The target is the osmotically-inducible lipoprotein OsmE from Pseudomonas.

Target sequence: MTQQLLAATGLLACLAGCAGMNETYRTFADQPLVAQVHKGMSQQEVQSIAGAPLATQARSADQGTCNDYQLSKAGRQQAYHVSFDVAGRVDHTGFTSCSERESEERARASTGYGGMGGGGY

Starting minibinder sequence: SLEDALIRGTREFIEFLRDIMANNGGRAHEFVSENQMRMMRRMLRYAEELESQMAADPNANPELRRLLRELIRLLREFFAQ

Predicted structure:
């Protein structure tokens, strides 16, 4: 009984935390930036598909750059990012801003850094 | 109710997984953020635990149990890519 309630509550929290993913994907999946930009593409290829980004930032948690875009469809607006590694190749995309992506990467690095007394280097 | 919310949320997420994997194949995870990926891994763990507990419960809702099995299958497939 208690374990079933804990699992059910945990599952609902996860579903709630992922709420909107389906609607966001279905709304914007056919946009060229979302449908055509993939890992391994060059900055020039991305520019040809999506045009100029709103902004480009240097990445600090990793090396490389990140482009901010804003998608618009049916009165809805959605942040989208495309990040590039040191070779200028796409390594991440997603329905978040570059700032949000940086926060995720910093949090991941901090967990590894600050865990059991840090890495020592 | 908690059960009604689980049924609705699970159906919606099953549809999302089916769509993204059918349209993108092995590239489906390119559309999911790192935070969303972590949440989906937790979702799989909770779904497996809930389904296991429901298997031992004669009063378990059969529709919810069926949806959990499909969710588990799709999440396992997604992470196997």
């Amino acid at each position: 009984m208690t374990q079933q309630l804990l699992a059910a509550t945990g599952l609902l929290a996860c579903l709630a935390g992922c709420a909107g993913m389906n609607e966001t994907y279905r709304t914007f999946a056919d946009q060229p930036l979302v449908a055509q930009v993939h890992k391994g593409m060059s900055q020039q290829e991305v520019q040809s598909i999506a045009g100029a980004p709103l902004a480009t930032q240097a990445r600090s948690a990793d090396q490389g750059t990140c482009n901010d875009y804003q998608l618009s469809k049916a009165g809805r607006q959605q942040a989208y990012h495309v990040s590039f590694d040191v070779a200028g190749r796409v390594d991440h995309t997603g329905f978040t801003s570059c700032s949000e992506r940086e926060s995720e990467e910093r949090a991941r690095a901090s967990t590894g850094y600050g865990g059991m007394g840090g890495g020592g280097y | 109710s908690l059960e009604d919310a689980l049924i609705r949320g699970t159906r919606e997420f099953i549809e999302f997984l089916r769509d993204i994997m059918a349209n993108n194949g092995g590239r489906a995870h390119e559309f999911v953020s790192e935070n969303q990926m972590r949440m989906m891994r937790r979702m799989l763990r909770y779904a497996e635990e809930l389904e296991s507990q429901m298997a031992a419960d004669p009063n378990a809702n059969p529709e919810l149990r069926r949806l959990l099995r499909e969710l588990i299958r799709l999440l396992r497939e997604f992470f196997a890519q």

All structures and outcomes here are computed with a structural model, so they are plausible predictions that no measurement has confirmed.

## Step 1: F13Y+D19E

Following F13Y+D19E, this binder is predicted to bind the target about as tightly as the starting design, which remains the baseline. In the binder's first helix, Tyr13 keeps the contacts Phe13 makes with target Leu15 and Cys18, and also reaches Asn22. Binder Glu19, like the shorter aspartate, forms a salt bridge with target Arg26. Both swaps preserve the local chemistry, which probably explains why little changes.

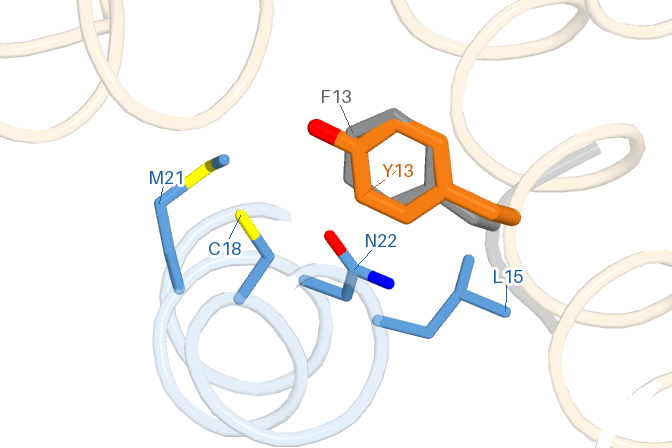
F13Y, with the old side chain in gray, the new one in orange and target Leu15, Cys18, Met21 and Asn22 in blue. In every panel, a dashed line is a polar contact in that particular model; a bond that most other predictions lack is treated as absent in the text.

## Step 2: L2D+F31V+L50S

As a result of L2D+F31V+L50S, predicted affinity decreases. In the baseline, binder Leu2 rests on target Leu12, Phe31 on target Tyr25 and Val34, and Leu50 on target Gln4, Ala7 and Ala8. Their smaller or more polar replacements only graze the target. Lost hydrophobic contact is the likely cost, though it cannot be assigned to one swap, and the set is dropped.

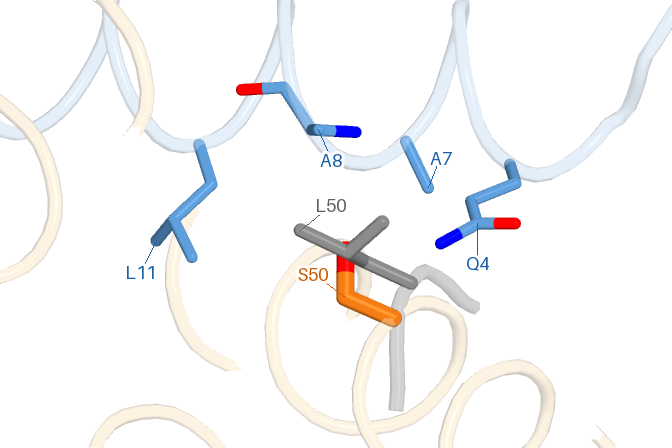
L50S beside target Gln4, Ala7, Ala8 and Leu11.

## Step 3: L2V+D57P

The L2V+D57P variant, set against the baseline, is modelled as a roughly equivalent binder and is not kept. Binder Val2 gives up leucine's contact with target Leu12 and just brushes Ala8. In a binder loop, Pro57 loses aspartate's faint contact with target Gln4. Neither original side chain seems essential.

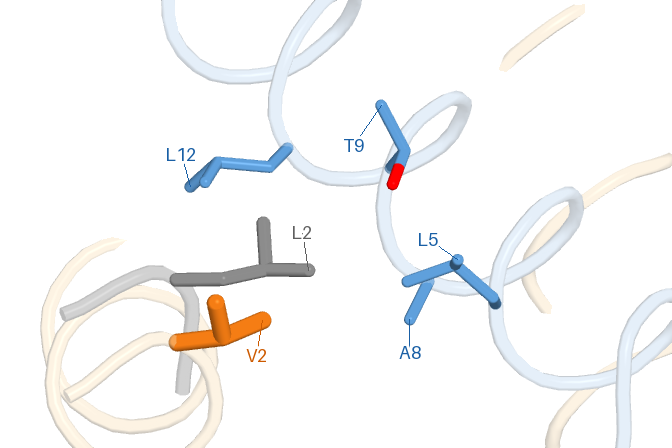
L2V near target Leu5, Ala8, Thr9 and Leu12.

## Step 4: Q36L+L50F

Following Q36L+L50F, this binder is expected to bind less tightly, so the baseline stands. In the binder's third helix, Leu36 adds target Cys18 to the existing Met21 contact, while Phe50 meets the same residues as leucine. Elsewhere, binder Asp19 loses its salt bridge to target Arg26, Arg27 its hydrogen bond to target His38, and Val32 its contact with target Met21. The swaps may fit locally yet shift how the binder sits.

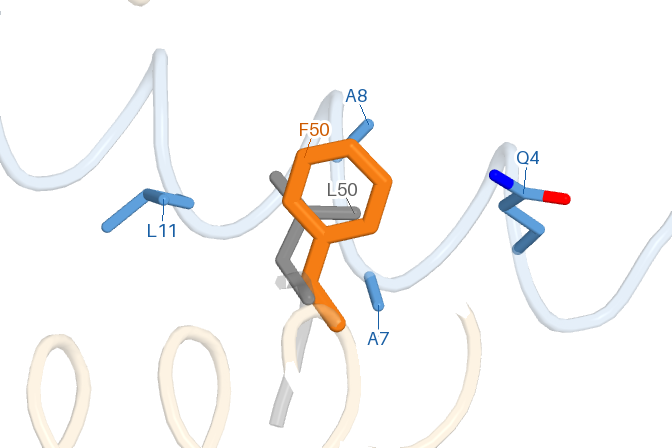
L50F with target Gln4, Ala7, Ala8 and Leu11.

## Step 5: N35K+Y46N+M54W

As a result of N35K+Y46N+M54W, computed affinity holds, and the baseline is unchanged. Binder Lys35 loses asparagine's hydrogen bond to target Glu104. Binder Asn46 gives up tyrosine's contact with target Cys14 but hydrogen-bonds to the backbone of Gly10. Binder Trp54 hydrogen-bonds to target Gln4, which methionine hardly reaches. These gains and losses may cancel.

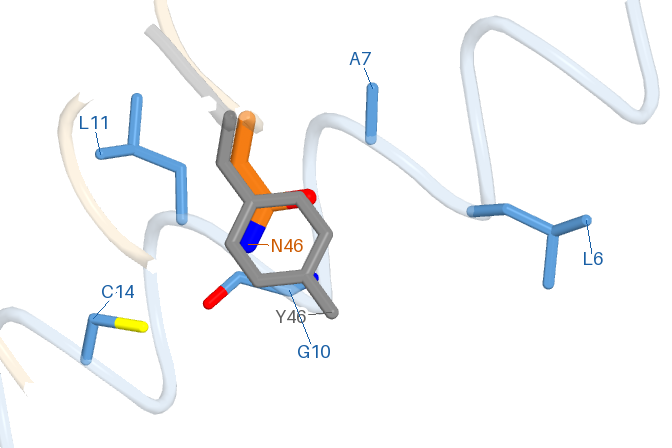
Y46N near target Gly10, Leu11 and Cys14.

## Step 6: A5I+E34Y+L50H

The A5I+E34Y+L50H variant is predicted to bind about as well as the baseline and is not carried forward. Binder Ile5 meets target Leu12, as alanine does. Binder Tyr34 exchanges glutamate's salt bridges to target Arg101 and Arg108 for packing against Glu104 and Arg108. Of leucine's partners, binder His50 retains only target Ala8. Those losses appear tolerable in this combination.

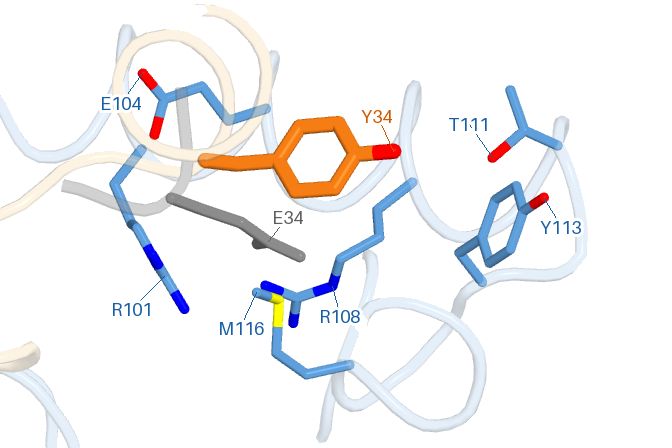
E34Y among target Arg101, Glu104 and Arg108.

## Step 7: D19R+R27T

Following D19R+R27T, the modelled binder holds the target less tightly, and both swaps are discarded. Binder Arg19 lies against target Tyr25, but its reversed charge cannot pair with target Arg26 as aspartate does. In the binder's second helix, Thr27 touches target Lys39 in place of arginine's hydrogen bond to His38. Binder Asn24 also loses its hydrogen bond to target Tyr25, although binder Asn23 gains one. Either swap could account for the decline.

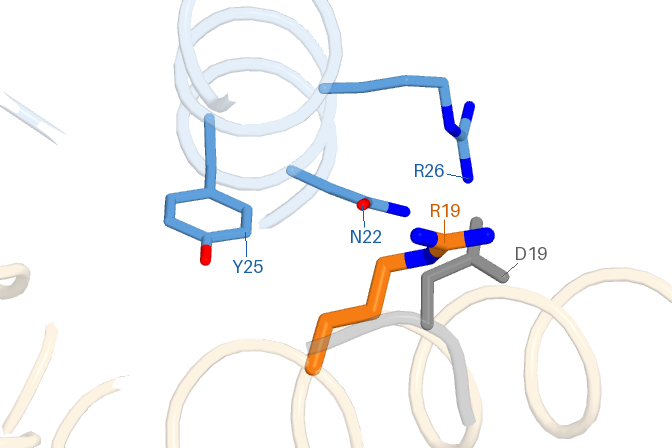
D19R beside target Asn22, Tyr25 and Arg26.

## Step 8: I20V+M54Y

As a result of I20V+M54Y, predicted affinity increases, and this design becomes the baseline. Binder Val20 keeps isoleucine's contact with target Tyr25 using a smaller side chain. Binder Tyr54 settles against target Gln4, which methionine only skims. Binder Phe13 also gains target Met21, while the salt bridge from binder Asp19 to target Arg26 disappears. Better packing may outweigh that loss, but neither swap is tested alone.

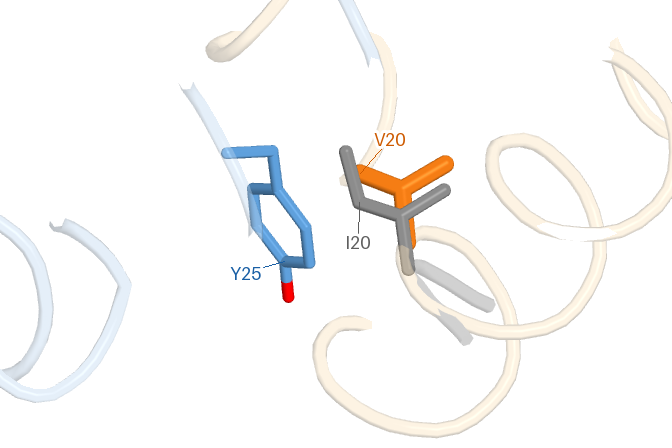
I20V next to target Tyr25.

## Step 9: V20L+F31Q

The V20L+F31Q variant, set against the new baseline, is a weaker binder in the prediction and is dropped. Binder Leu20 still meets target Tyr25, but Gln31 makes only glancing contact where phenylalanine lies against target Tyr25 and Val34. Binder Phe13, Phe16 and Val32 all lose target Met21. Together with step 2, this suggests that the patch prefers a large nonpolar ring at binder position 31.

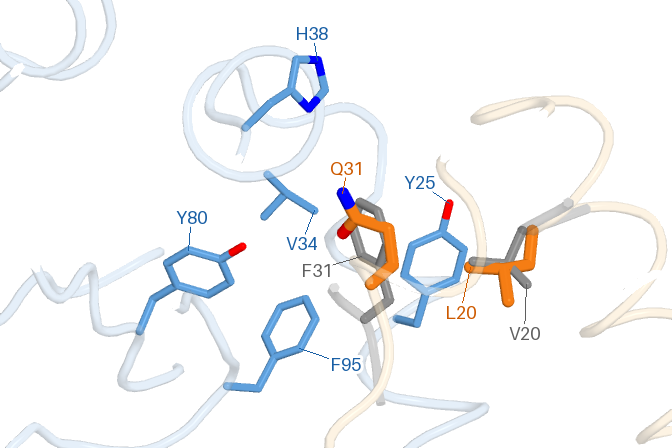
F31Q and V20L with target Tyr25, Val34, His38, Tyr80 and Phe95.

## Step 10: L6F+F16L+M43I

Following L6F+F16L+M43I, this binder is predicted to bind far less tightly, and the baseline stays. There, binder Leu6 sits among target Ala8, Leu11 and Leu12, Phe16 against target Met21, Asn22 and Tyr25, and Met43 against target Cys14, Leu15 and Cys18. The variant cannot be placed reliably on the target, so its contacts are unknown. Since every replacement is still hydrophobic, shape probably matters at one or more of these sites.

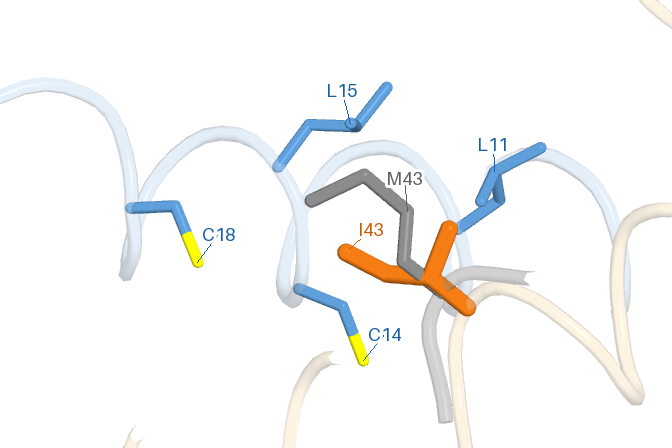
M43I with target Leu11, Cys14, Leu15 and Cys18.

## Step 11: E12M+N35D+R42H

As a result of E12M+N35D+R42H, modelled affinity decreases, and none of the swaps is kept. Binder Glu12 contacts target Asn22 and shares a backbone hydrogen bond with it, whereas Met12 merely grazes target Arg26. Binder Asp35 loses a faint contact with target Glu104, perhaps through charge repulsion. Binder His42, like arginine, scarcely reaches target Cys14. Leaving target Asn22 is one plausible cause of the drop.

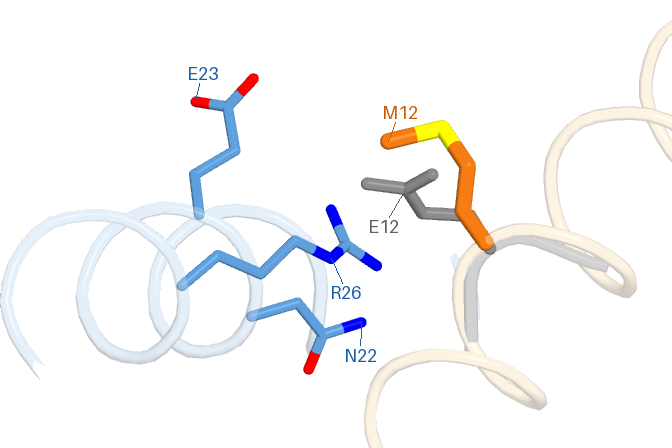
E12M near target Asn22, Glu23 and Arg26.

## Step 12: L2V+N35T

The L2V+N35T variant is computed to be about equivalent to the baseline, which is retained. Binder Val2 gives up most of leucine's contact with target Ala8 and Leu12, and Thr35 stays as loosely engaged with target Glu104 as asparagine. As in step 3, the start of the binder's first helix seems to tolerate a shorter side chain.

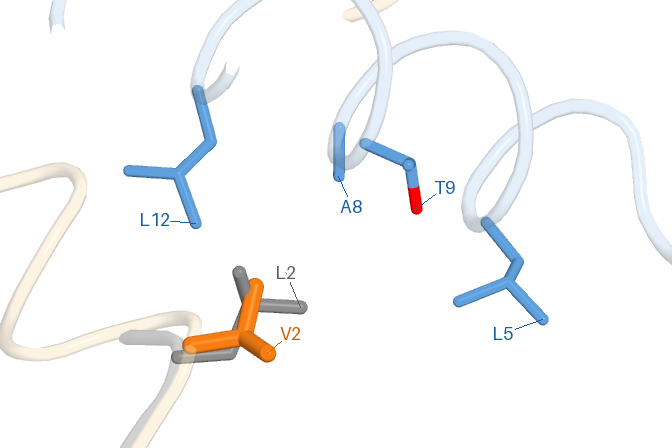
L2V alongside target Leu5, Ala8, Thr9 and Leu12.

## Step 13: E15Q+E30F

Following E15Q+E30F, this binder is expected to bind less tightly, and the pair is set aside. Binder Glu15 hydrogen-bonds to target Asn22 and forms a salt bridge with Arg26; neutral Gln15 keeps neither interaction. Binder Phe30 engages more closely than glutamate, resting on target Lys39 with a backbone hydrogen bond to Thr93. The lost charge at position 15 is therefore the likelier cause, even though binder Asp19 regains its bridge to target Arg26.

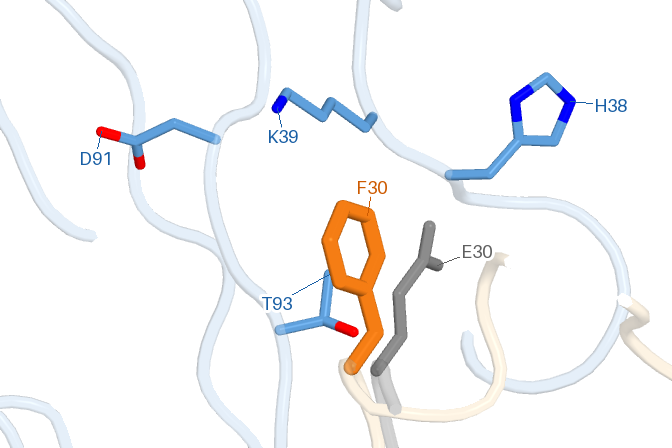
E30F near target His38, Lys39, Asp91 and Thr93.

## Step 14: F16N+L50F

As a result of F16N+L50F, predicted affinity falls sharply, and the baseline stands. Binder Asn16 keeps target Asn22 and hydrogen-bonds to Arg26, but loses the ring's contacts with target Met21 and Tyr25. Binder Phe50 retains leucine's partners, while nearby Tyr54 loses target Gln4. Removing the ring at position 16 probably costs much of the binding, although L50F also appears in the decline at step 4 and may contribute.

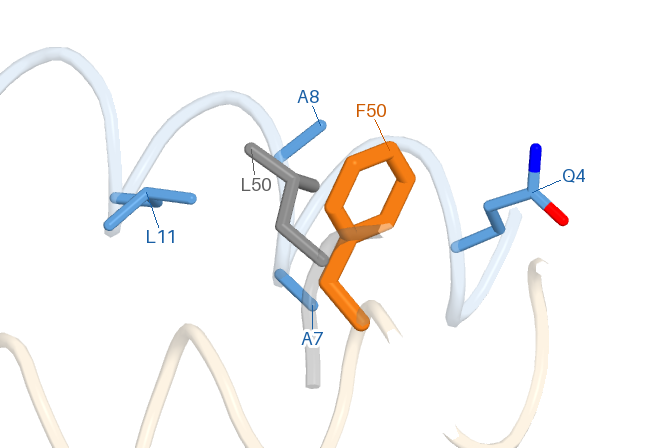
L50F beside target Gln4, Ala7, Ala8 and Leu11.

## Step 15: E34D+Y46R

The E34D+Y46R variant, set against the baseline, is a stronger predicted binder and replaces it. Binder Asp34 keeps glutamate's salt bridge to target Arg108 and adds one to Arg101. It also makes a backbone hydrogen bond with target Glu104, despite their like charges. Binder Arg46 stays against target Gly10 and Leu11, presumably through its aliphatic stem, but loses Cys14. The shorter acid may suit this arginine-rich patch, though the swaps cannot be credited separately.

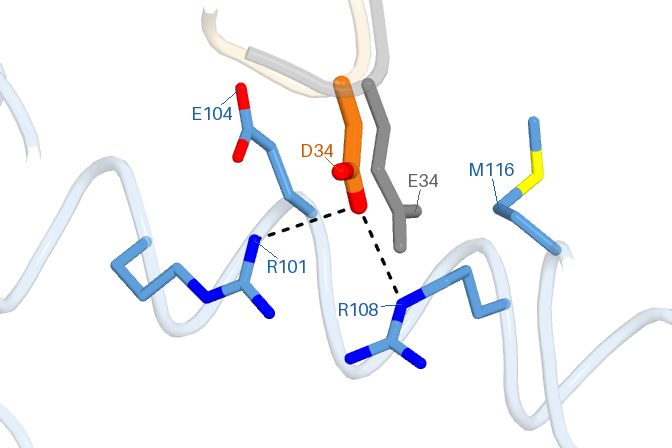
E34D among target Arg101, Glu104, Arg108 and Met116.

## Step 16: I7K+E12D+N23D

Following I7K+E12D+N23D, this binder is predicted to bind more tightly, and all three swaps enter the baseline. Binder Asp12 adds hydrogen bonding to target Asn22, which glutamate only rests against in the preceding baseline. Binder Asp23 keeps asparagine's hydrogen bond to target Tyr25 and now nestles against it too. Binder position 7 has no lasting target contact either way. Closer polar contacts may explain the gain, though an indirect effect of Lys7 remains possible.

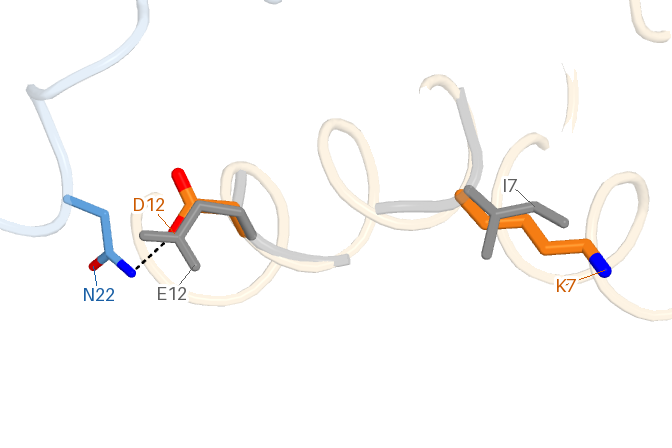
E12D and I7K, shown with target Asn22.

## Step 17: L6K+M43V

As a result of L6K+M43V, computed affinity drops steeply, and the swaps are rejected. Binder Lys6 keeps target Leu12 but loses leucine's contacts with Ala8 and Leu11, and binder Leu2 comes away from the same surface. Binder Val43 gains target Leu11 but no longer reaches Cys18 as methionine does. A charge on a nonpolar face is probably costly. A beta-branched residue at position 43, also present in step 10, may fit poorly too.

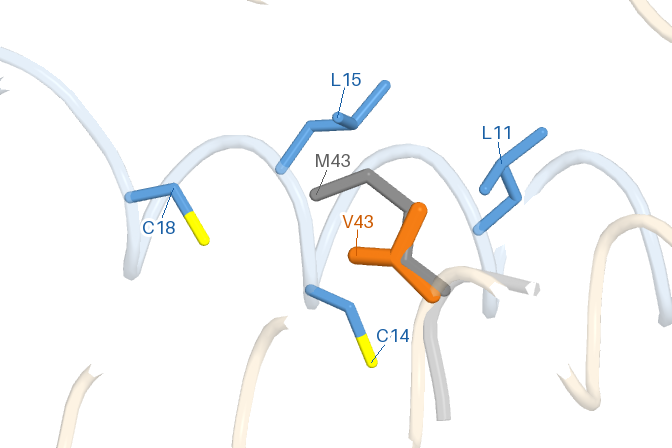
M43V near target Leu11, Cys14, Leu15 and Cys18.

## Step 18: D34G+M40E

The D34G+M40E variant is modelled as a far weaker binder than the baseline and is not kept. Binder Gly34 loses aspartate's salt bridge to target Arg101 and its contacts with Glu104, and glycine may also loosen the helix. Binder Met40 only skims target Cys18 and Met21, and Glu40 only Cys18, but the swap brings a charge close to nonpolar surface. Binder Asp12 also loses target Asn22, which suggests a wider disturbance from either swap.

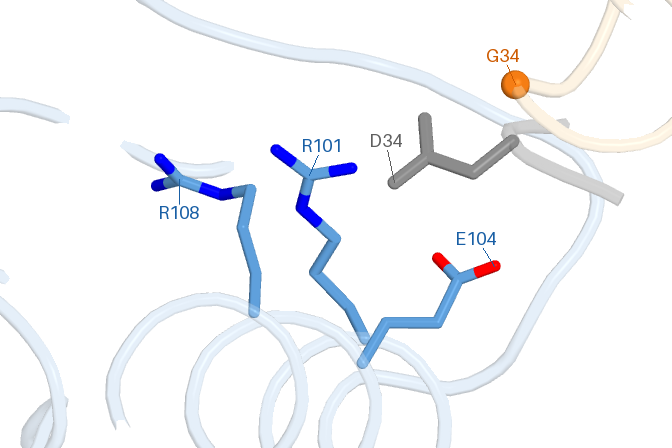
D34G with target Arg101, Glu104 and Arg108.

## What OsmE wants from a binder

The best design is the baseline reached in step 16. It carries I7K+E12D+I20V+N23D+E34D+Y46R+M54Y and is predicted to bind far better than the start, with a confidently modelled interface.

Final sequence: SLEDALKRGTRDFIEFLRDVMADNGGRAHEFVSDNQMRMMRRMLRRAEELESQYAADPNANPELRRLLRELIRLLREFFAQ

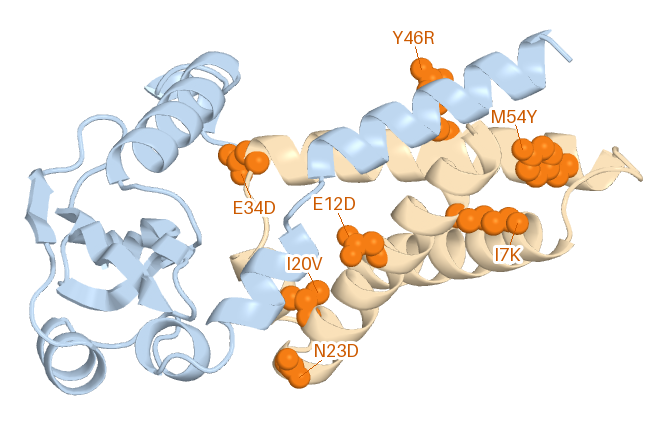
The final complex, with the target in pale blue, the binder in pale orange and side chains that differ from the start as orange spheres.

The predictions favor well-fitted hydrophobic side chains along the target's helical surface from Ala7 to Tyr25. Binder Leu6, Met43 and Leu50 cover the stretch from target Ala7 to Cys18. The rings of binder Phe13, Phe16 and Phe31 continue that cover over target Met21, Tyr25 and Val34.

Around this core, they favor acids facing polar or basic groups: binder Asp12 and Glu15 at target Asn22, with Glu15 also bridging to target Arg26, Asp23 at target Tyr25, and Asp34 at target Arg101. Binder Arg27 hydrogen-bonds to target His38, and Tyr54 rests against target Gln4. There is some freedom, since binder position 2 accepts valine, position 35 lysine or threonine, and position 46 asparagine or arginine.

Because the swaps come in groups, the warnings are inferences. The predictions disfavor removing the binder's rings at 16 or 31, placing charge or extra bulk at 6, and using beta-branched residues at 43 or phenylalanine at 50. They also disfavor designs that neutralize Glu15, reverse the charge at 19 while removing Arg27, or combine glycine at 34 with an acid at 40.